Reshaping a nanobody against a HicA toxin

The target is the HicA domain protein of a toxin-antitoxin system: MPYNALGDLYKIEVVKRLQKMGCNVKSVHALNLILEKMGILIHSGDHWLTSKNGVKYTIYSSQVFDADAWHPSIVDAVLEYLQNSGRA

The starting binder is a nanobody (VHH) of 116 residues: EVQLQASGGGLVQAGGSLRLSCAASRSLSSFLRMGWYRQAPGKQRELVASITDSGLIYYPDSVKGRFAISRDNAENTVYLQMNSLKPEDTAVYYCNTVTSEREVFWGQGTQVTVSS

The site combines target loop residues, including Y3, A5 to D8, T58 to S61 and H71, with helical ones, including K56, Y57, P72, S73 and D76. Numbering runs sequentially along each chain, without an antibody scheme. Nothing here is measured in a lab: every structure and every effect is computed.

At the start, binder R33 in CDR1 forms a salt bridge with target D8, and framework Y37 touches target L6 and hydrogen-bonds to its backbone. CDR2 covers target K56, Y57, H71 and P72, while CDR3 covers L6, I59 and Y60. Each step edits the incumbent, the best binder so far, and is compared with it.

Problem 1. What does T52→G + Y58→F, both in CDR2, do to the starting binder?

Solution. Computed binding goes down sharply. Binder T52 rests on target H71 and Y58 on target P72, but the variant cannot be placed reliably. Phenylalanine removes only a hydroxyl, whereas glycine removes a whole side chain and may loosen the loop, so glycine is the likelier cause.

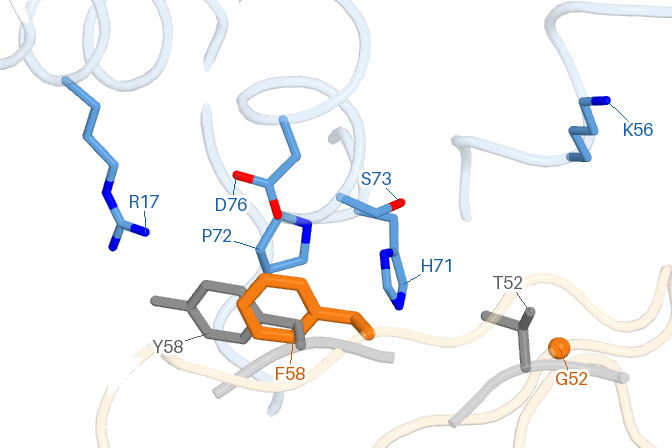
T52→G + Y58→F near target K56, H71 and P72, with old side chains gray, new ones orange and target residues blue. Throughout, dashed lines are the polar contacts of just the one model drawn; the text counts only contacts that most of the models share.

Problem 2. How does I57→F in CDR2 + R102→Y in CDR3 fare?

Solution. Predicted affinity falls. Either residue at 57 only grazes target H71 and S73. Binder R102 hydrogen-bonds to the target I59 backbone and lies against I59 and Y60; tyrosine keeps only the I59 packing, and binder S50 stops packing on target H71. A rigid ring seems a poor substitute for arginine's flexible reach.

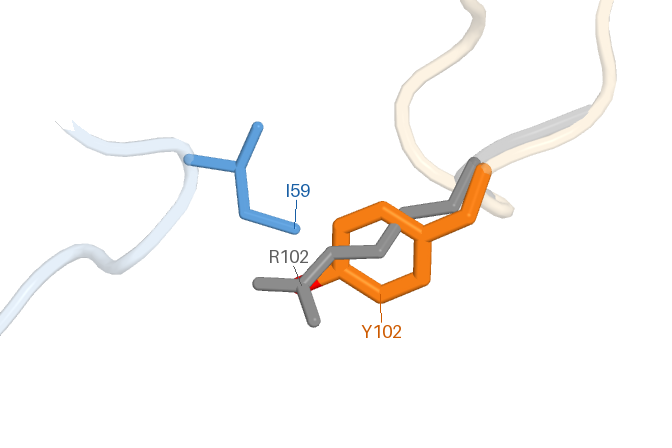
R102→Y beside target I59, with the old binder overlaid on the new pose.

Problem 3. What follows from R33→T in CDR1 + Y58→L in CDR2?

Solution. The pair is predicted to be very harmful, and no dependable binding position emerges. Threonine lacks the charge and length to bridge to target D8, and leucine takes away the flat ring that lies on target P72. Either loss could be responsible.

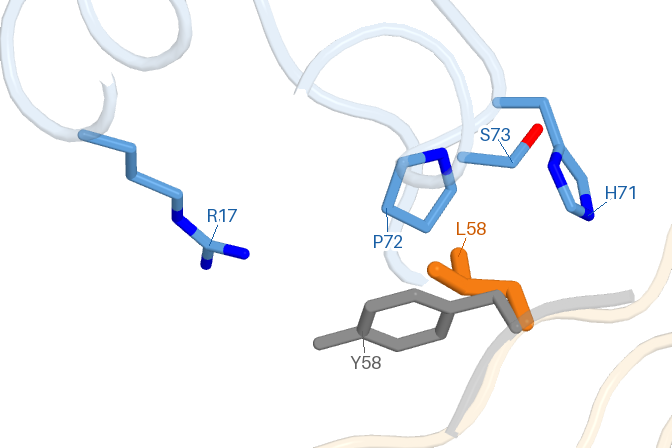
Y58→L near target H71, P72 and S73, overlaid on the earlier pose.

Problem 4. What happens in CDR2 with T52→S + Y58→W?

Solution. This step is expected to reduce affinity. Serine gives up threonine's contact with target H71, while tryptophan spreads over target H71, P72 and S73 and hydrogen-bonds to D76. The larger ring touches more of the target, yet those gains do not translate into a better design.

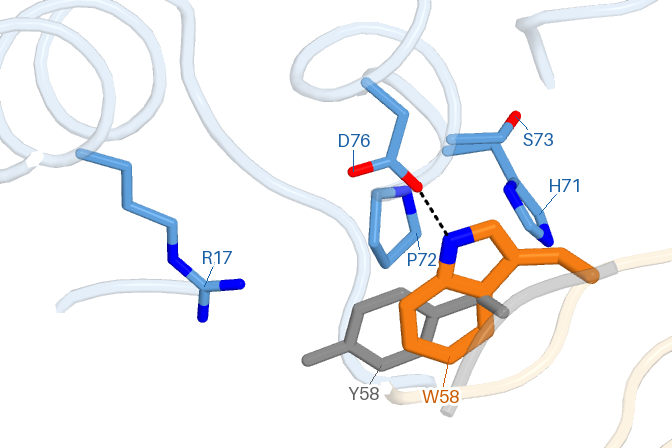
Y58→W with target H71, P72, S73 and D76.

Problem 5. What is the effect of S54→D in CDR2 + R102→Q in CDR3?

Solution. Computed binding goes down. Aspartate turns a simple contact with target K56 into a salt bridge. Glutamine preserves the hydrogen bond to the target I59 backbone but loses Y60 and arginine's charge. The new bridge, exposed to water, may be worth too little to compensate.

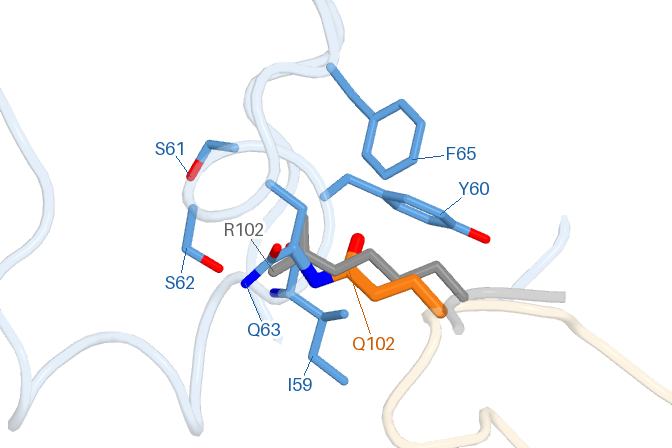
R102→Q near target I59, Y60 and S61.

Problem 6. How does Y58→F in CDR2 + N96→Q in CDR3 compare?

Solution. Predicted affinity rises, and this becomes the incumbent. Binder N96 only brushes target L6, but glutamine, one carbon longer, hydrogen-bonds to the target A5 backbone. F58 adds target Y3 and S73 to its P72 contact. In the binder framework, L47 also meets Y3, while Y37 loses its hydrogen bond and packing with L6. The target's N-terminal loop appears to settle differently, though neither edit can claim the gain alone. The success of F58 here strengthens the suspicion of glycine in step 1.

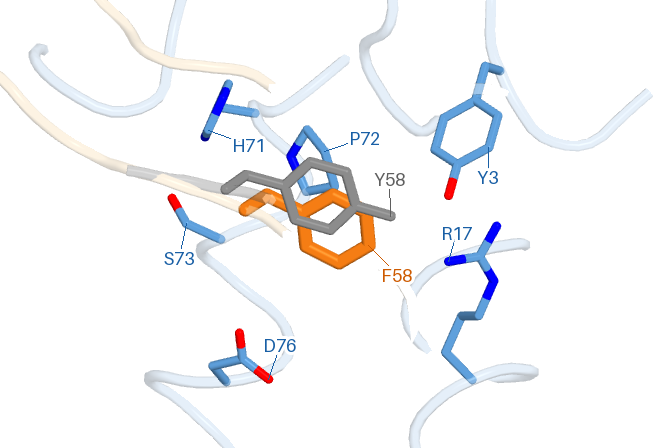
Y58→F with target Y3, P72 and S73.

Problem 7. What comes of S50→A + L56→Y, both in CDR2?

Solution. Predicted affinity falls steeply, leaving no trustworthy model of the complex. Alanine cannot make the hydrogen bond that binder S50 forms with target H71. Tyrosine brings bulk and a hydroxyl to where leucine lies on target K56 and Y57. The two effects cannot be separated.

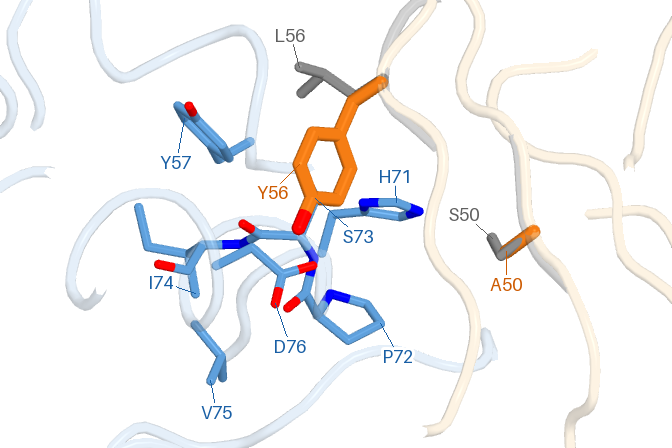
S50→A + L56→Y near target Y57, H71 and P72, overlaid on the earlier pose.

Problem 8. What does L56→S in CDR2 + R102→I in CDR3 do?

Solution. These edits are expected to reduce affinity greatly, and the binder's placement becomes uncertain. Serine offers little nonpolar surface to target K56 and Y57. In this incumbent R102 simply packs on target I59, which isoleucine might also do, but without arginine's length or charge.

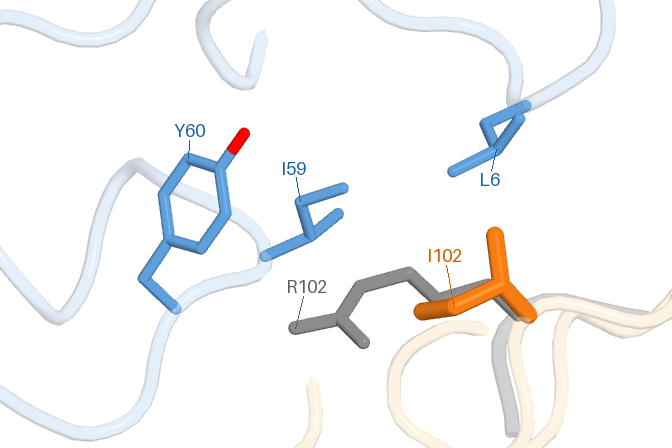
R102→I near target L6, I59 and Y60, overlaid on the earlier pose.

Problem 9. What results from L32→I in CDR1 + T52→S in CDR2?

Solution. Computed binding goes up, and both edits are carried forward. Isoleucine sits against target I59 as leucine does, and serine has less contact with target H71 than threonine, so the contacts do not explain the gain. Since S52 is acceptable here, tryptophan becomes the likelier problem in step 4.

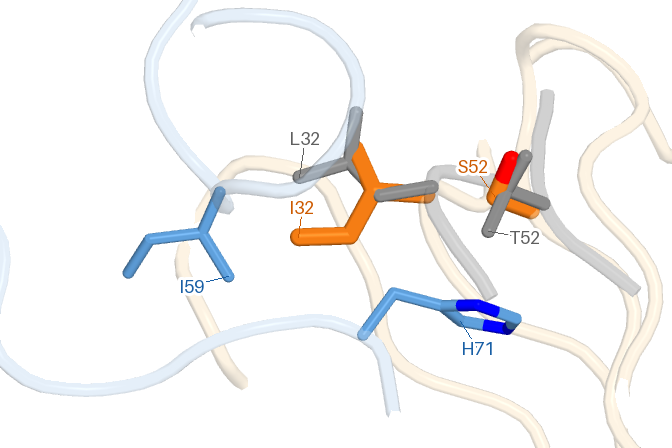
L32→I + T52→S with target I59 and H71.

Problem 10. How does CDR2 respond to S54→Q + F58→N?

Solution. The step is predicted to be strongly harmful, with no reliable arrangement of the two proteins. Binder S54 now only skims target K56, whereas F58 covers target Y3, P72 and S73. Replacing that ring with a small polar amide is probably the greater loss.

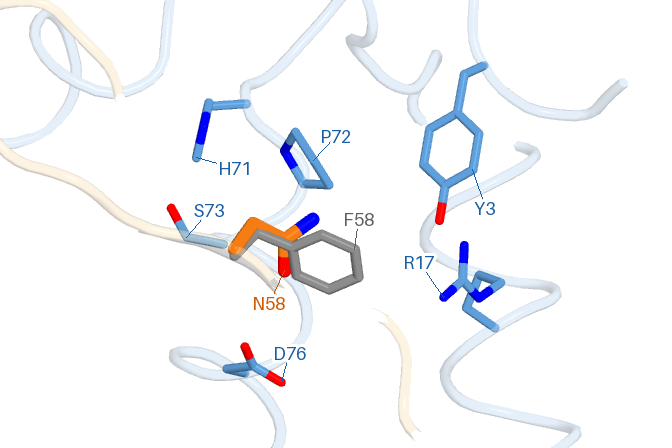
F58→N near target Y3, P72 and S73, overlaid on the earlier pose.

Problem 11. What is the outcome of I32→T in CDR1 + S50→H in CDR2?

Solution. Computed binding drops a long way, and the variant finds no convincing position. Threonine puts a hydroxyl where isoleucine meets the nonpolar target I59. Histidine can form hydrogen bonds, but may be too large for the space from which serine bonds to target H71.

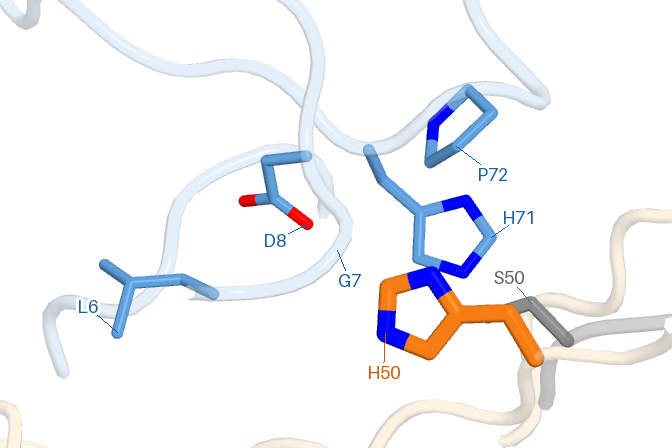
S50→H near target D8, H71 and P72.

Problem 12. What about S50→A + L56→V in CDR2?

Solution. A large fall in affinity is predicted, and the complex cannot be modelled with confidence. Alanine removes the hydrogen bond to target H71, and valine shortens a side chain that now spans target K56, Y57 and H71. All three variants lacking S50 fare this way, suggesting that its small hydroxyl matters, although each carries a second edit.

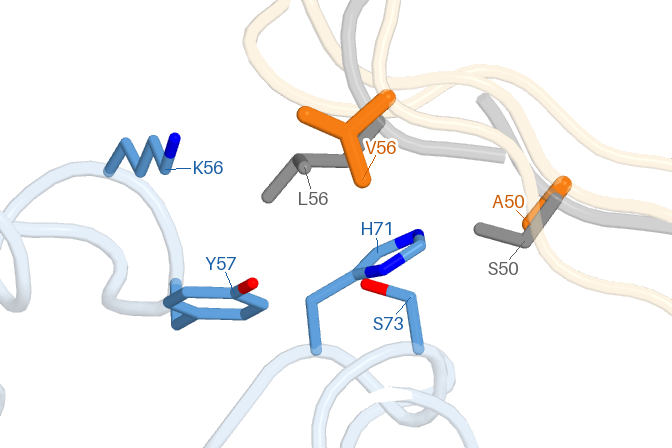
S50→A + L56→V near target K56, Y57 and H71, overlaid on the earlier pose.

Problem 13. What does V98→A + S100→R, both in CDR3, bring?

Solution. The pair is expected to enhance affinity and becomes the incumbent. Binder S100 has no lasting contact, but arginine hydrogen-bonds to the target I59 backbone and lies along I59 and S61. Alanine keeps valine's contact with target L6, and binder V104 gains one with target A5. Arginine's reach is the most visible explanation, though the smaller A98 may also let the loop settle.

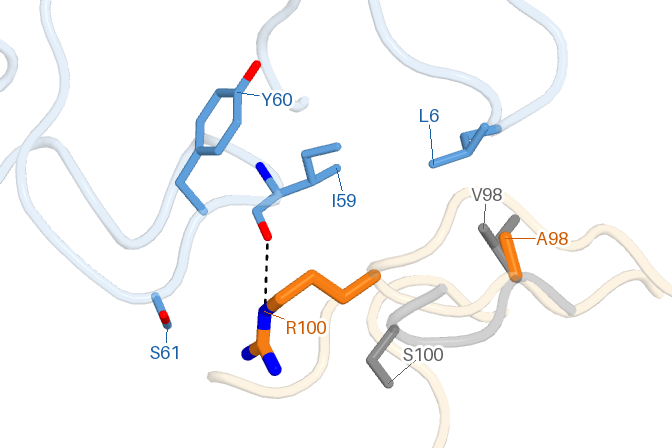
V98→A + S100→R with target L6, I59 and S61.

Problem 14. How does I32→M in CDR1 + Q96→V in CDR3 turn out?

Solution. Predicted affinity falls markedly. Methionine still touches target I59, but valine trades the hydrogen bond to the target A5 backbone for packing on L6. Binder R33 gains packing on target L6 and D8, and Y37 recovers its bond to the L6 backbone. Meanwhile binder L47 and F58 lose target Y3, and F58 also loses S73. This largely reverses step 6, suggesting that Q96 holds the target's N-terminal loop where Y3 can be reached.

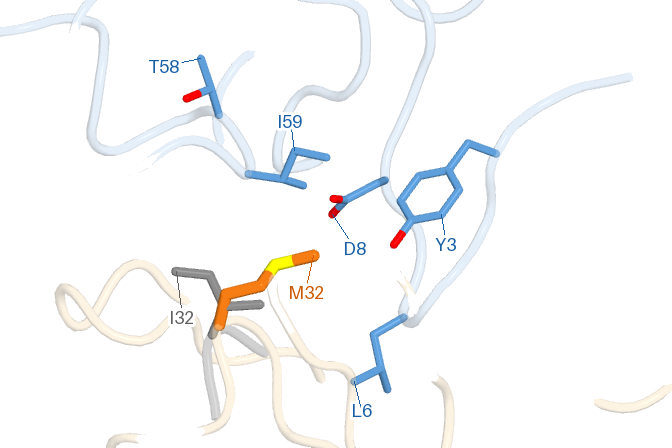
I32→M near target L6, T58 and I59.

Problem 15. What happens with R33→S in CDR1 + I57→S in CDR2?

Solution. Computed binding goes down heavily, and the binder sits differently on the target. By now R33 bridges to target D8, hydrogen-bonds to the target Y57 backbone and lies against H71. Neither serine makes a steady contact. Because binder I57 only brushes target H71 and S73, losing arginine is the probable cause, consistent with step 3.

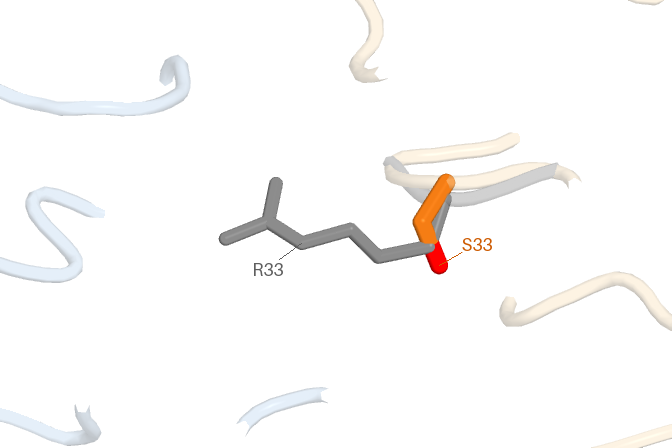
R33→S, with the old binder overlaid on the new pose and no target residue close enough to draw.

Problem 16. What does I51→L + L56→F in CDR2 do?

Solution. The edits are predicted to be harmless but bring no clear gain, so the incumbent stays. Position 51 remains at the fringe of target H71. Phenylalanine keeps target K56 and Y57 but loses H71, which binder S50 and S52 now pack against, and binder S54 hydrogen-bonds to the K56 backbone. A ring evidently fits at 56, which points to S50→A, or to tyrosine's hydroxyl, in step 7.

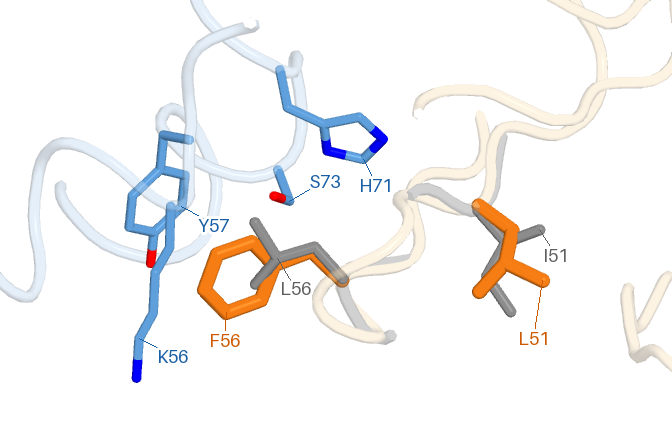
I51→L + L56→F with target K56, Y57 and H71.

Problem 17. What follows from L56→M in CDR2 + R102→S in CDR3?

Solution. Affinity is expected to fall substantially. Methionine retains leucine's contacts with target K56, Y57 and H71. In this incumbent R102 lies on target L6 and I59 and hydrogen-bonds to Y60, whereas serine scarcely reaches L6 and I59. The shortened side chain at 102 is the more plausible cause.

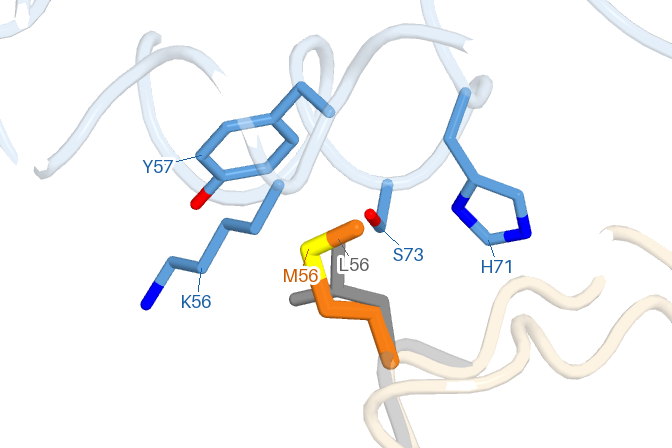
L56→M with target K56, Y57 and H71.

Problem 18. How does S52→R + S54→D in CDR2 compare?

Solution. Computed binding goes down sharply, and no credible placement is found. The two serines only graze target H71 and K56, respectively. Aspartate at 54 is compatible with a bound complex in step 5, so arginine is more suspect: it may crowd H71 or be repelled by K56.

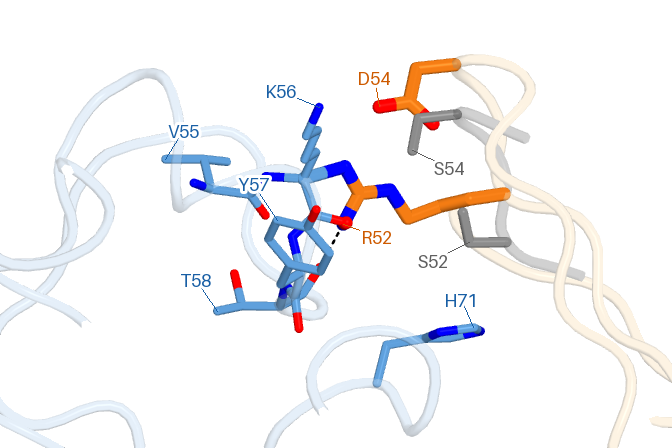
S52→R + S54→D near target K56, Y57 and H71.

The best design is the incumbent from step 13, carrying L32→I + T52→S + Y58→F + N96→Q + V98→A + S100→R. Its modelled interface is confident, and it is predicted to bind far better than the start.

Its sequence is: EVQLQASGGGLVQAGGSLRLSCAASRSLSSFIRMGWYRQAPGKQRELVASISDSGLIFYPDSVKGRFAISRDNAENTVYLQMNSLKPEDTAVYYCQTATREREVFWGQGTQVTVSS

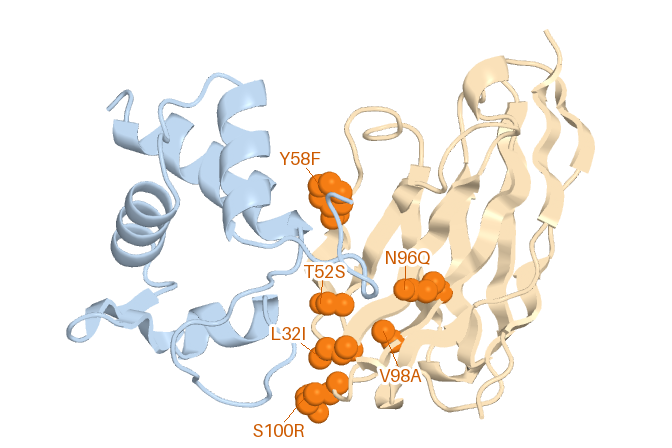
The final complex, with the target pale blue, the binder pale orange and side chains that differ from the start as orange spheres.

What the predictions favor is inferred from paired edits, so no single position is proven. At the center, they favor binder R33 reaching target D8, the Y57 backbone and H71, with a small hydroxyl at 50 bonding to H71. Around these they favor nonpolar side chains: isoleucine at 32 on target I59, leucine or phenylalanine at 56 on target K56 and Y57, and phenylalanine at 58 on target Y3, P72 and S73. The binder framework adds L47 on target Y3 and a salt bridge from K64 to target D76.

In CDR3 they favor long polar side chains, with Q96 bonding to the target A5 backbone and arginines at 100 and 102 covering target I59 to S61. The smaller A98 and V104 meet target L6 and A5.

The predictions argue against shortening R33, replacing S50, Q96 or R102, putting glycine or arginine at 52, placing small or polar residues at 56, or exchanging the ring at 58 for leucine, asparagine or tryptophan. They also warn that a new salt bridge or a larger contact area need not make a better design.